# Antibody Fv swaps against a Bacteroidales Ada metal-binding domain-containing protein

Target sequence: MDEKEKIQAILNRDSQYDGVFWYGVKSTGIVCKPSCSAKIPLLKNIELFDNVEDALKNLFKLIYIR

Starting Fv, numbered sequentially along each chain: VH: QVQLQESGPGLVKPSETLSLTCTVSGSSISDDEHHWVRQPPGKGLEGLGVIEPDGSTSYNSALMSRVTISKDNSKSQVSLKMSSLTAADTAVYYCAREAEFEPGQVWGQGTTVTVSS VL: DIQMTQSPSSLSASLGDRVTISCSASQGISFNLNWYQQKPDGTVKLLIYYAILLQSGVPSRFSGSGSGTDYTLTISSLQPEDIATYYCQQVYSDVWTFGGGTKLEIK

Modelled complex:
Amino acid sequence: MDEKEKIQAILNRDSQYDGVFWYGVKSTGIVCKPSCSAKIPLLKNIELFDNVEDALKNLFKLIYIR
Amino acid sequence: QVQLQESGPGLVKPSETLSLTCTVSGSSISDDEHHWVRQPPGKGLEGLGVIEPDGSTSYNSALMSRVTISKDNSKSQVSLKMSSLTAADTAVYYCAREAEFEPGQVWGQGTTVTVSS
Amino acid sequence: DIQMTQSPSSLSASLGDRVTISCSASQGISFNLNWYQQKPDGTVKLLIYYAILLQSGVPSRFSGSGSGTDYTLTISSLQPEDIATYYCQQVYSDVWTFGGGTKLEIK
């Protein structure tokens, strides 16, 4: 998936892409799946990851998945 | 419900400094971005700048030498100062709030500023 | 600063028409685009945020689409209250910039 496809999946909370990619919220340090019920942050505060291990290497935490 | 209200002088003279205040009610301003935007008569919208939660600022490159944005978290106030006014600075001035986790923006009603001799 | 180019600058359409308004950014803005309606009395109202999400209380006849540098606002069936000037706004950079506006009139 390219970046625009991932962002559109986040905005639509598209569960079809759960497990395909993750996003990190820079202000909280939390990693979410695309369908996460959490409020979507300003897009400039999102970082995209193709696997959760990369998010952990960048100091994101799997605290808020719901 | 968050509300923003702009206040300040409606008429100022050329070469003077414009001083506007945006008072925010219904929420703290500490965690949010606050913007100033203006619209000259018969023209489009122009962003003037932003103050971030941490107090850092960024300004429209065409105006950055004349514009200062500041805030006072304890008073829930955001301020705009613009120096060296000319007739071209006549506009409706708006403040606007953008919260990280709240969709959309909240705008004030605007305040009209006329720069005239 | 990111330049926003909006077209057309004015538009005349009949009630019930489908209306489209285009906005192009000088660089990719990754869905960081809003659409605003300004009524003739000067009231400014957010319609669409993040390019595609409908603001609460906005009629469903409004929709947004696009990606990268190119974005579109669509009104599926024009109503009398839609007489307004429409602006796009990029929110990708710290300082907001706006399109030049589209004045929408009803024939």
């Amino acid at each position: 998936m390219d970046e625009k496809e991932k962002i559109q999946a986040i905005l639509n909370r598209d569960s079809q892409y759960d497990g395909v990619f993750w996003y990190g919220v820079k202000s909280t340090g939390i990693v979410c799946k695309p369908s996460c019920s959490a409020k979507i942050p300003l897009l400039k505060n999102i970082e995209l990851f193709d696997n959760v291990e990369d998010a952990l290497k960048n100091l994101f935490k799997l605290i808020y998945i719901r | 419900q968050v509300q923003l209200q702009e206040s300040g002088p409606g008429l100022v003279k050329p070469s003077e400094t414009l001083s506007l205040t945006c008072t925010v009610s219904g929420s703290s301003i500490s965690d949010d971005e606050h913007h100033w935007v203006r619209q000259p008569p018969g023209k489009g919208l122009e962003g003037l700048g932003v103050i971030e939660p941490d107090g850092s600022t960024s300004y429209n490159s065409a105006l950055m030498s004349r514009v200062t944005i500041s805030k006072d978290n304890s008073k829930s106030q955001v301020s705009l100062k613009m120096s060296s006014l000319t007739a071209a600075d006549t506009a409706v001035y708006y403040c606007a709030r953008e919260a990280e986790f709240e969709p959309g923006q909240v705008w004030g009603q605007g305040t009209t500023v006329t720069v005239s001799s | 600063d990111i330049q926003m180019t909006q077209s057309p600058s004015s538009l005349s359409a009949s009630l019930g028409d489908r209306v489209t308004i285009s906005c192009s950014a000088s660089q990719g803005i990754s869905f960081n685009l809003n659409w605003y309606q300004q009524k003739p009395d000067g009231t400014v109202k957010l319609l669409i945020y993040y390019a595609i999400l409908l603001q609460s209380g906005v009629p469903s006849r409004f929709s947004g689409s696009g990606s990268g540098t190119d974005y579109t606002l669509t009104i599926s069936s024009l109503q009398p209250e839609d007489i307004a000037t429409y602006y796009c706004q990029q929110v990708y950079s710290d300082v907001w910039t706006f399109g030049g506006g589209t004045k929408l009139e009803i024939k």

All structures and binding outcomes here are computed predictions, not measurements.

## Design 1: VH F101G/VL Y92K

The predicted call on VH F101G/VL Y92K is favorable. In CDR-H3, F101 packs against target V25, K39 and P41, whereas glycine makes a backbone hydrogen bond with target I40. Shedding the ring may let the main chains meet, though VH E100 loses its hydrogen bonds. In CDR-L3, VL 92 goes from no steady contact to a like-charge approach to target K26. Neither swap can be credited alone, and both carry into the current lead.

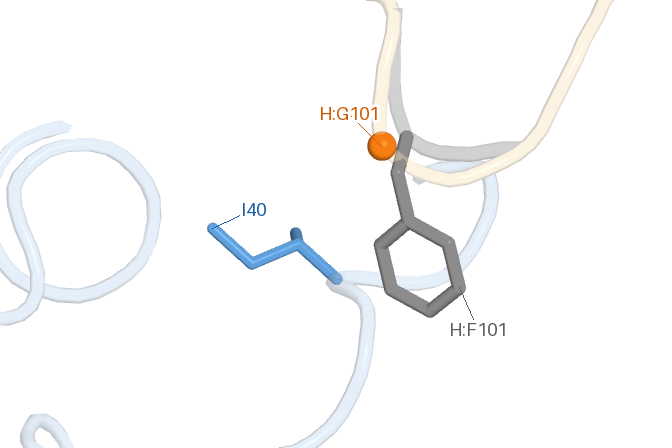
VH F101G beside target I40, with the old binder laid onto the new pose; close-ups show old side chains gray, new ones orange and target residues blue. Here and below, any dashes link polar atoms that lie close in one sampled model; the text counts only contacts that most of the models share.

## Design 2: VH E33D

Under VH E33D, interaction with the target is expected to be disfavored. This CDR-H1 glutamate packs against target L42 and forms a salt bridge with K44. Aspartate keeps the bridge but loses the packing, probably because it is one methylene shorter.

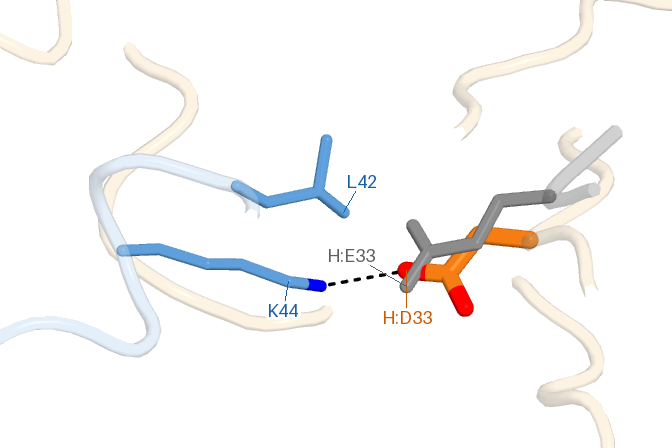
VH E33D with target L42 and K44.

## Design 3: VH A99R

In the VH A99R variant, the modelled interaction is weakened. Alanine and arginine both only graze target L42 from CDR-H3. Next door, VH E100 regains hydrogen bonds to target S27 and N45, so the contacts do not explain the drop.

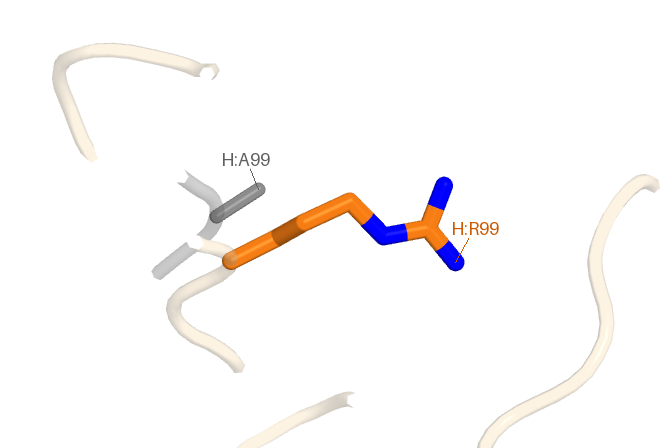
VH A99R, with no target residue near enough to draw.

## Design 4: VH G101R/VL F31G

Predicted binding for VH G101R/VL F31G is far weaker than for the current lead. No reliable pose emerges. In the lead, VH G101 hydrogen-bonds to the target I40 backbone, and VL F31 in CDR-L1 rests on the helix carrying target E3, K4 and I7. Crowding the first site or stripping the second could each be responsible.

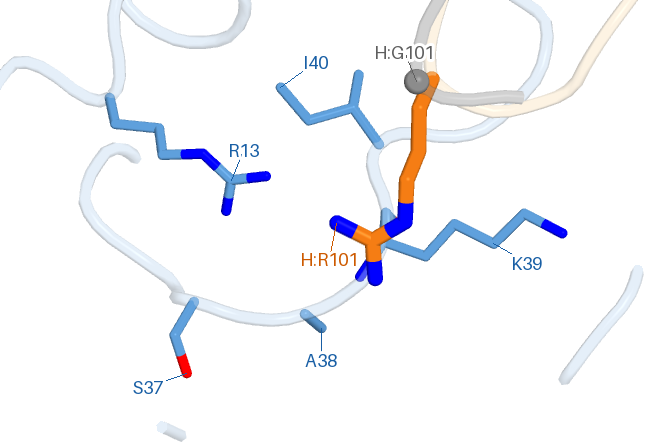
VH G101R with target R13, S37, A38, K39 and I40.

## Design 5: VH E33L

VH E33L leaves the Fv a weaker predicted binder. Leucine still packs against target L42 but cannot form a salt bridge with K44, and the bridge from VL D94 to that lysine goes too. Together with design 2, this suggests the position needs both glutamate's reach and its charge.

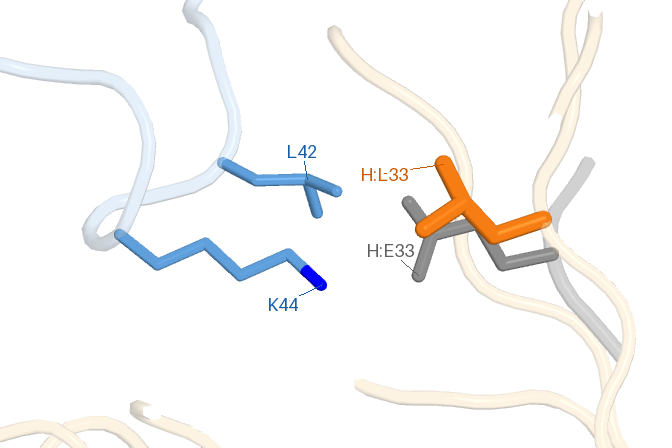
VH E33L with target L42 and K44.

## Design 6: VH G101V/VL N32W

For VH G101V/VL N32W, the computed verdict is strongly unfavorable. The complex cannot be placed with confidence. In the lead, VL N32 in CDR-L1 packs against target L43 and K44 and hydrogen-bonds to the K44 backbone. Tryptophan may be too large there, or valine may obstruct the backbone pairing of VH 101 with target I40.

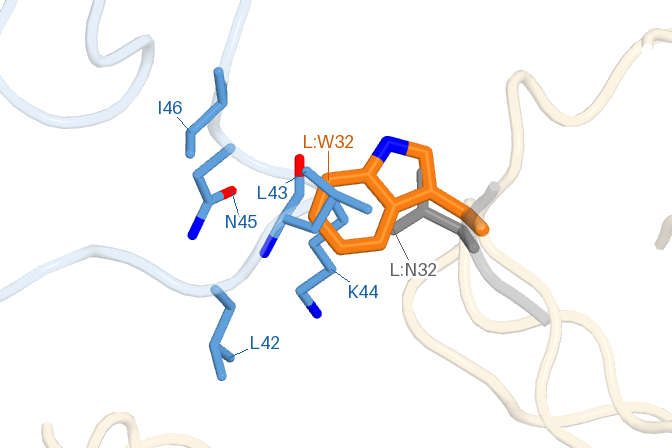
VL N32W, laid onto the earlier design's pose, with target L42, L43, K44, N45 and I46.

## Design 7: VL S30D/N32D

With VL S30D/N32D, binding is predicted to be heavily disfavored. Again there is no dependable pose. VL S30 only brushes target E3 and L43 in the lead, while VL N32 bonds to the target K44 backbone. The added negative charge might repel target E3 or spoil that bond, but this pair cannot separate the effects.

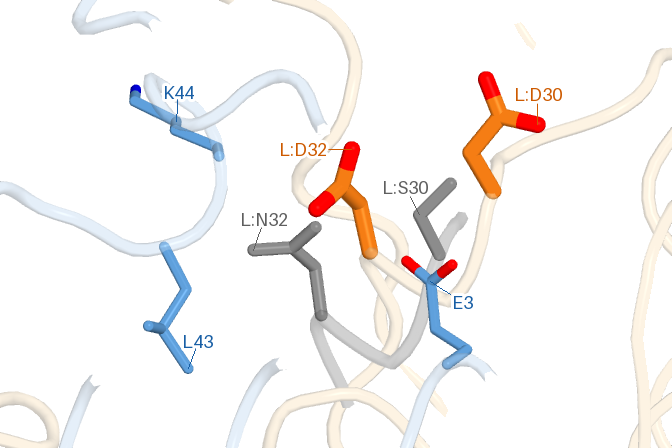
VL S30D/N32D with target E3, L43 and K44.

## Design 8: VH E100S

VH E100S weakens the modelled interaction. Glutamate packs against target P41, while the shorter serine touches K39. The light chain's contacts change too: VL Y49 and Y50 gain some, but VL F31 leaves target K4 and I7, and VL N32 stops packing against target L43. This CDR-H3 residue may help seat the whole Fv.

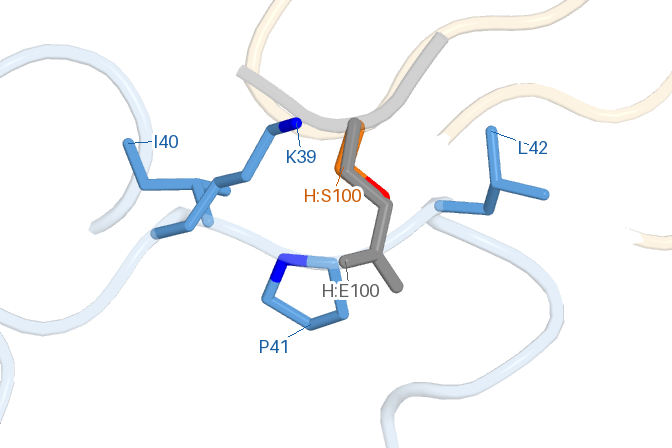
VH E100S with target K39, I40, P41 and L42.

## Design 9: VH E52L/VL V91I

Computed binding for VH E52L/VL V91I is far stronger than for the current lead. In CDR-H2, E52 has no steady contact in the lead, despite bridging to target K44 in the starting Fv, and leucine only skims that lysine. VL 91 in CDR-L3 grazes it before and after. Such faint contacts do not explain the gain or show which swap matters. Both carry forward.

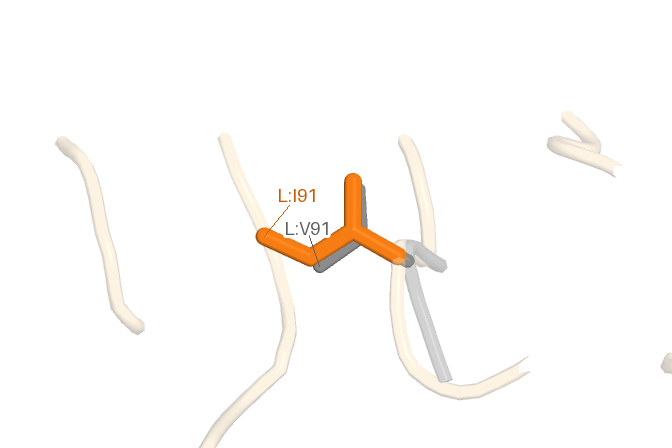
VL V91I, with no target residue within drawing range.

## Design 10: VL N32D

VL N32D is expected to make the Fv a much weaker binder. Even without the VL S30D of design 7, it leaves no trustworthy pose. Asparagine packs against target L43 and K44 and bonds to the K44 backbone. Aspartate is about the same size but charged and unable to donate a side-chain hydrogen bond, so the neutral amide probably matters.

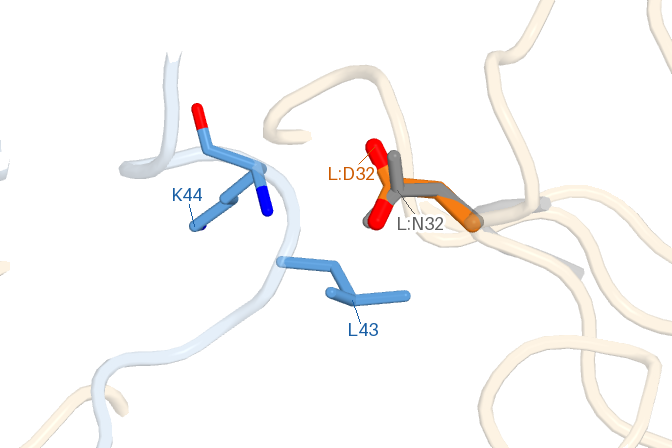
VL N32D with target L43 and K44.

## Design 11: VL I52F

The prediction for VL I52F comes out favorable. From CDR-L2, isoleucine packs against target K4 and Q8. Phenylalanine keeps these and also reaches I7, so the broader ring plausibly covers more of the helix's nonpolar face. This becomes the current lead.

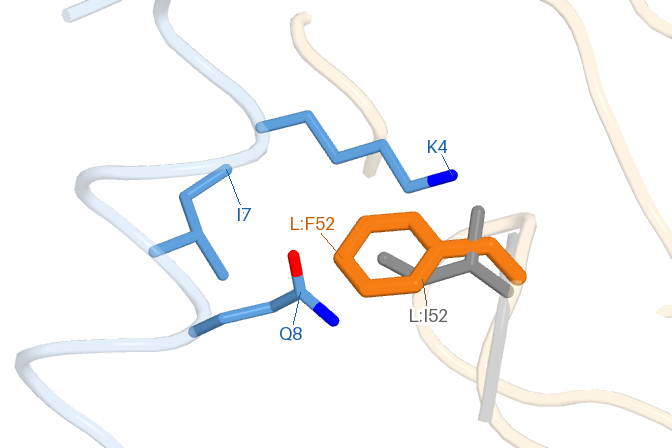
VL I52F with target K4, I7 and Q8.

## Design 12: VL I91L

Under VL I91L, the predicted interaction is strongly disfavored. Both isomers just brush target K44. Elsewhere, VL N32 loses its packing on target L43 and its bond to the K44 backbone, and VL F31 leaves target I7, while VL Y49 and Y50 gain contacts. Valine and isoleucine both branch at the beta carbon, a shape that may support neighboring CDR-L1.

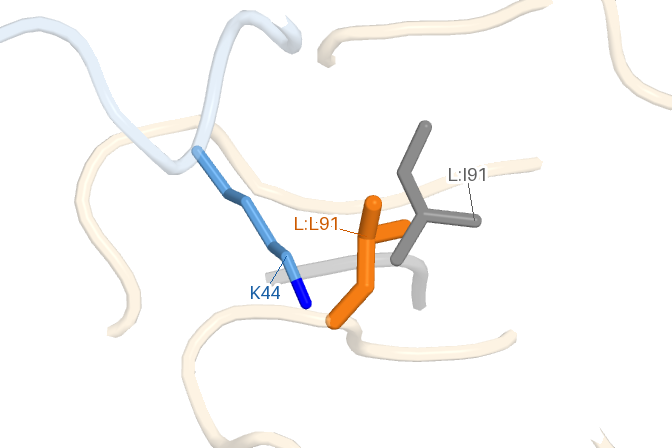
VL I91L with target K44.

## Design 13: VL F31K

In the VL F31K variant, the computed interaction is greatly weakened. Phenylalanine covers target E3, K4 and I7, whereas lysine touches only E3, forming a salt bridge. VL Y50 also trades target L11 and the L43 backbone for E3 and I7. The new ion pair apparently cannot replace the ring's packing.

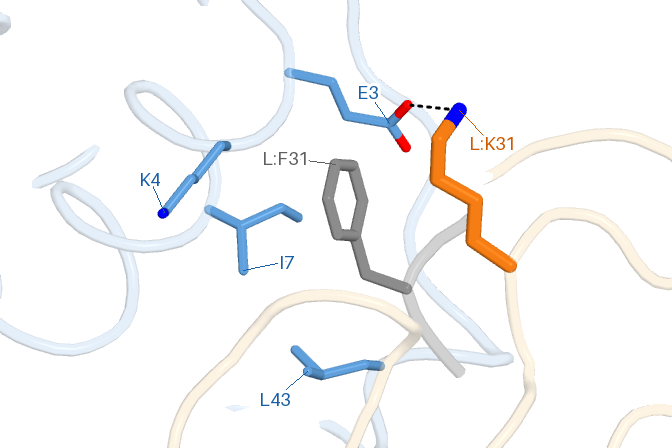
VL F31K with target E3, K4, I7 and L43.

## Design 14: VH E100F

Modelled binding for VH E100F falls below that of the current lead. Both side chains pack against target K39 and P41, so the ring finds no new partner, and VH E33 loses its packing on target L42. Glutamate may better suit this lysine-bearing loop, although it makes no salt bridge there.

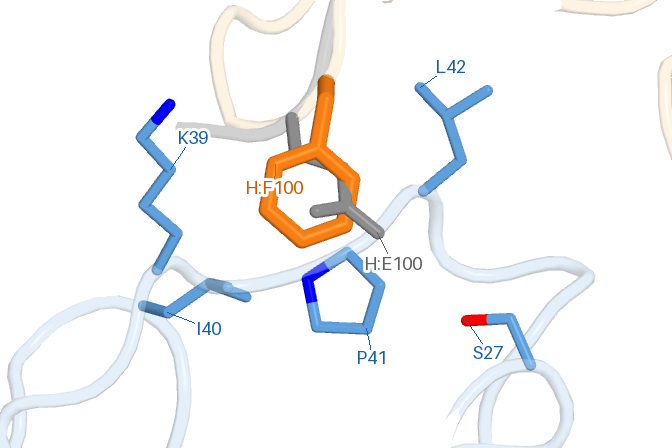
VH E100F with target S27, K39, I40, P41 and L42.

## Design 15: VH D31S/VL F52R

VH D31S/VL F52R leaves a far weaker predicted binder. VH 31 in CDR-H1 has no steady contact either way. At VL 52, arginine keeps target K4 but loses I7 and Q8. The pose shifts, with VL F31 leaving target K4 and I7. A positive charge replacing the ring beside a lysine is the likelier cause, though neither swap is tested alone.

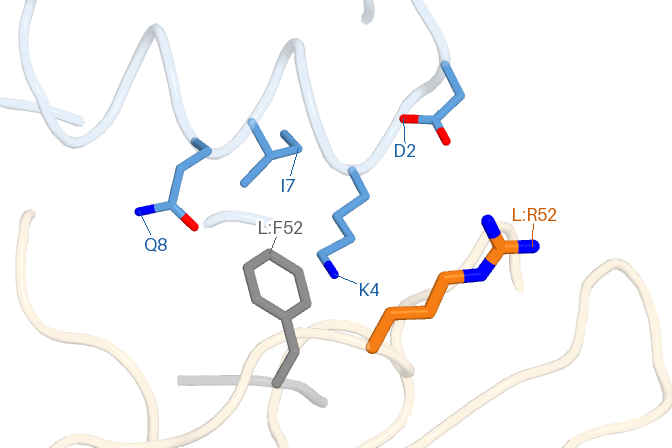
VL F52R with target D2, K4, I7 and Q8.

## The best design and what the target wants

Design 11 is the best overall, carrying VH E52L/F101G and VL I52F/V91I/Y92K. Its modelled interface is confident, and it is predicted to bind far better than the starting Fv.

Final sequence: VH: QVQLQESGPGLVKPSETLSLTCTVSGSSISDDEHHWVRQPPGKGLEGLGVILPDGSTSYNSALMSRVTISKDNSKSQVSLKMSSLTAADTAVYYCAREAEGEPGQVWGQGTTVTVSS VL: DIQMTQSPSSLSASLGDRVTISCSASQGISFNLNWYQQKPDGTVKLLIYYAFLLQSGVPSRFSGSGSGTDYTLTISSLQPEDIATYYCQQIKSDVWTFGGGTKLEIK

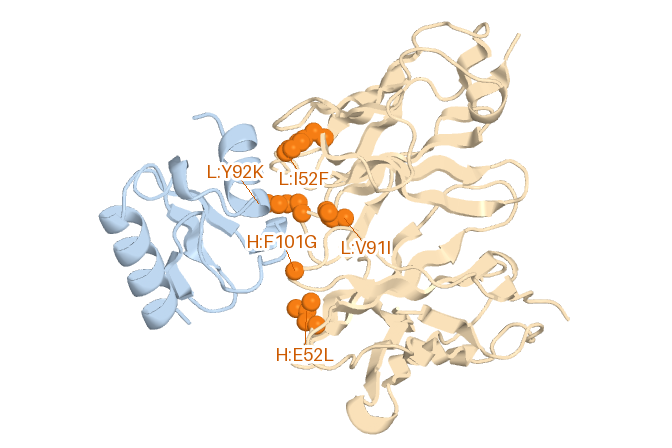
The final complex, with the target pale blue, the binder pale orange and side chains that differ from the start as orange spheres.

On the target's helix from E3 to L11, the predictions favor aromatic cover: phenylalanine at VL 31 and 52, alongside VL Y50, which spans target L11 and L43. Around target L42 to K44, they favor a long acidic side chain at VH 33 and a neutral amide at VL 32, with VH E98 packing on L42 and VL D94 also bridging to K44.

Along the target's K39 to P41 loop, they favor glutamate at VH 100 and, more tentatively, glycine at VH 101 for backbone pairing. VL 91 appears to need a beta-branched side chain despite making little contact, and VH L52 is supported only in combination with VL I91.

The predictions argue against trading the helix-facing rings for positive charges, putting aspartate at VL 32, shortening or neutralizing VH E33, and placing arginine at VH 99 or leucine at VL 91.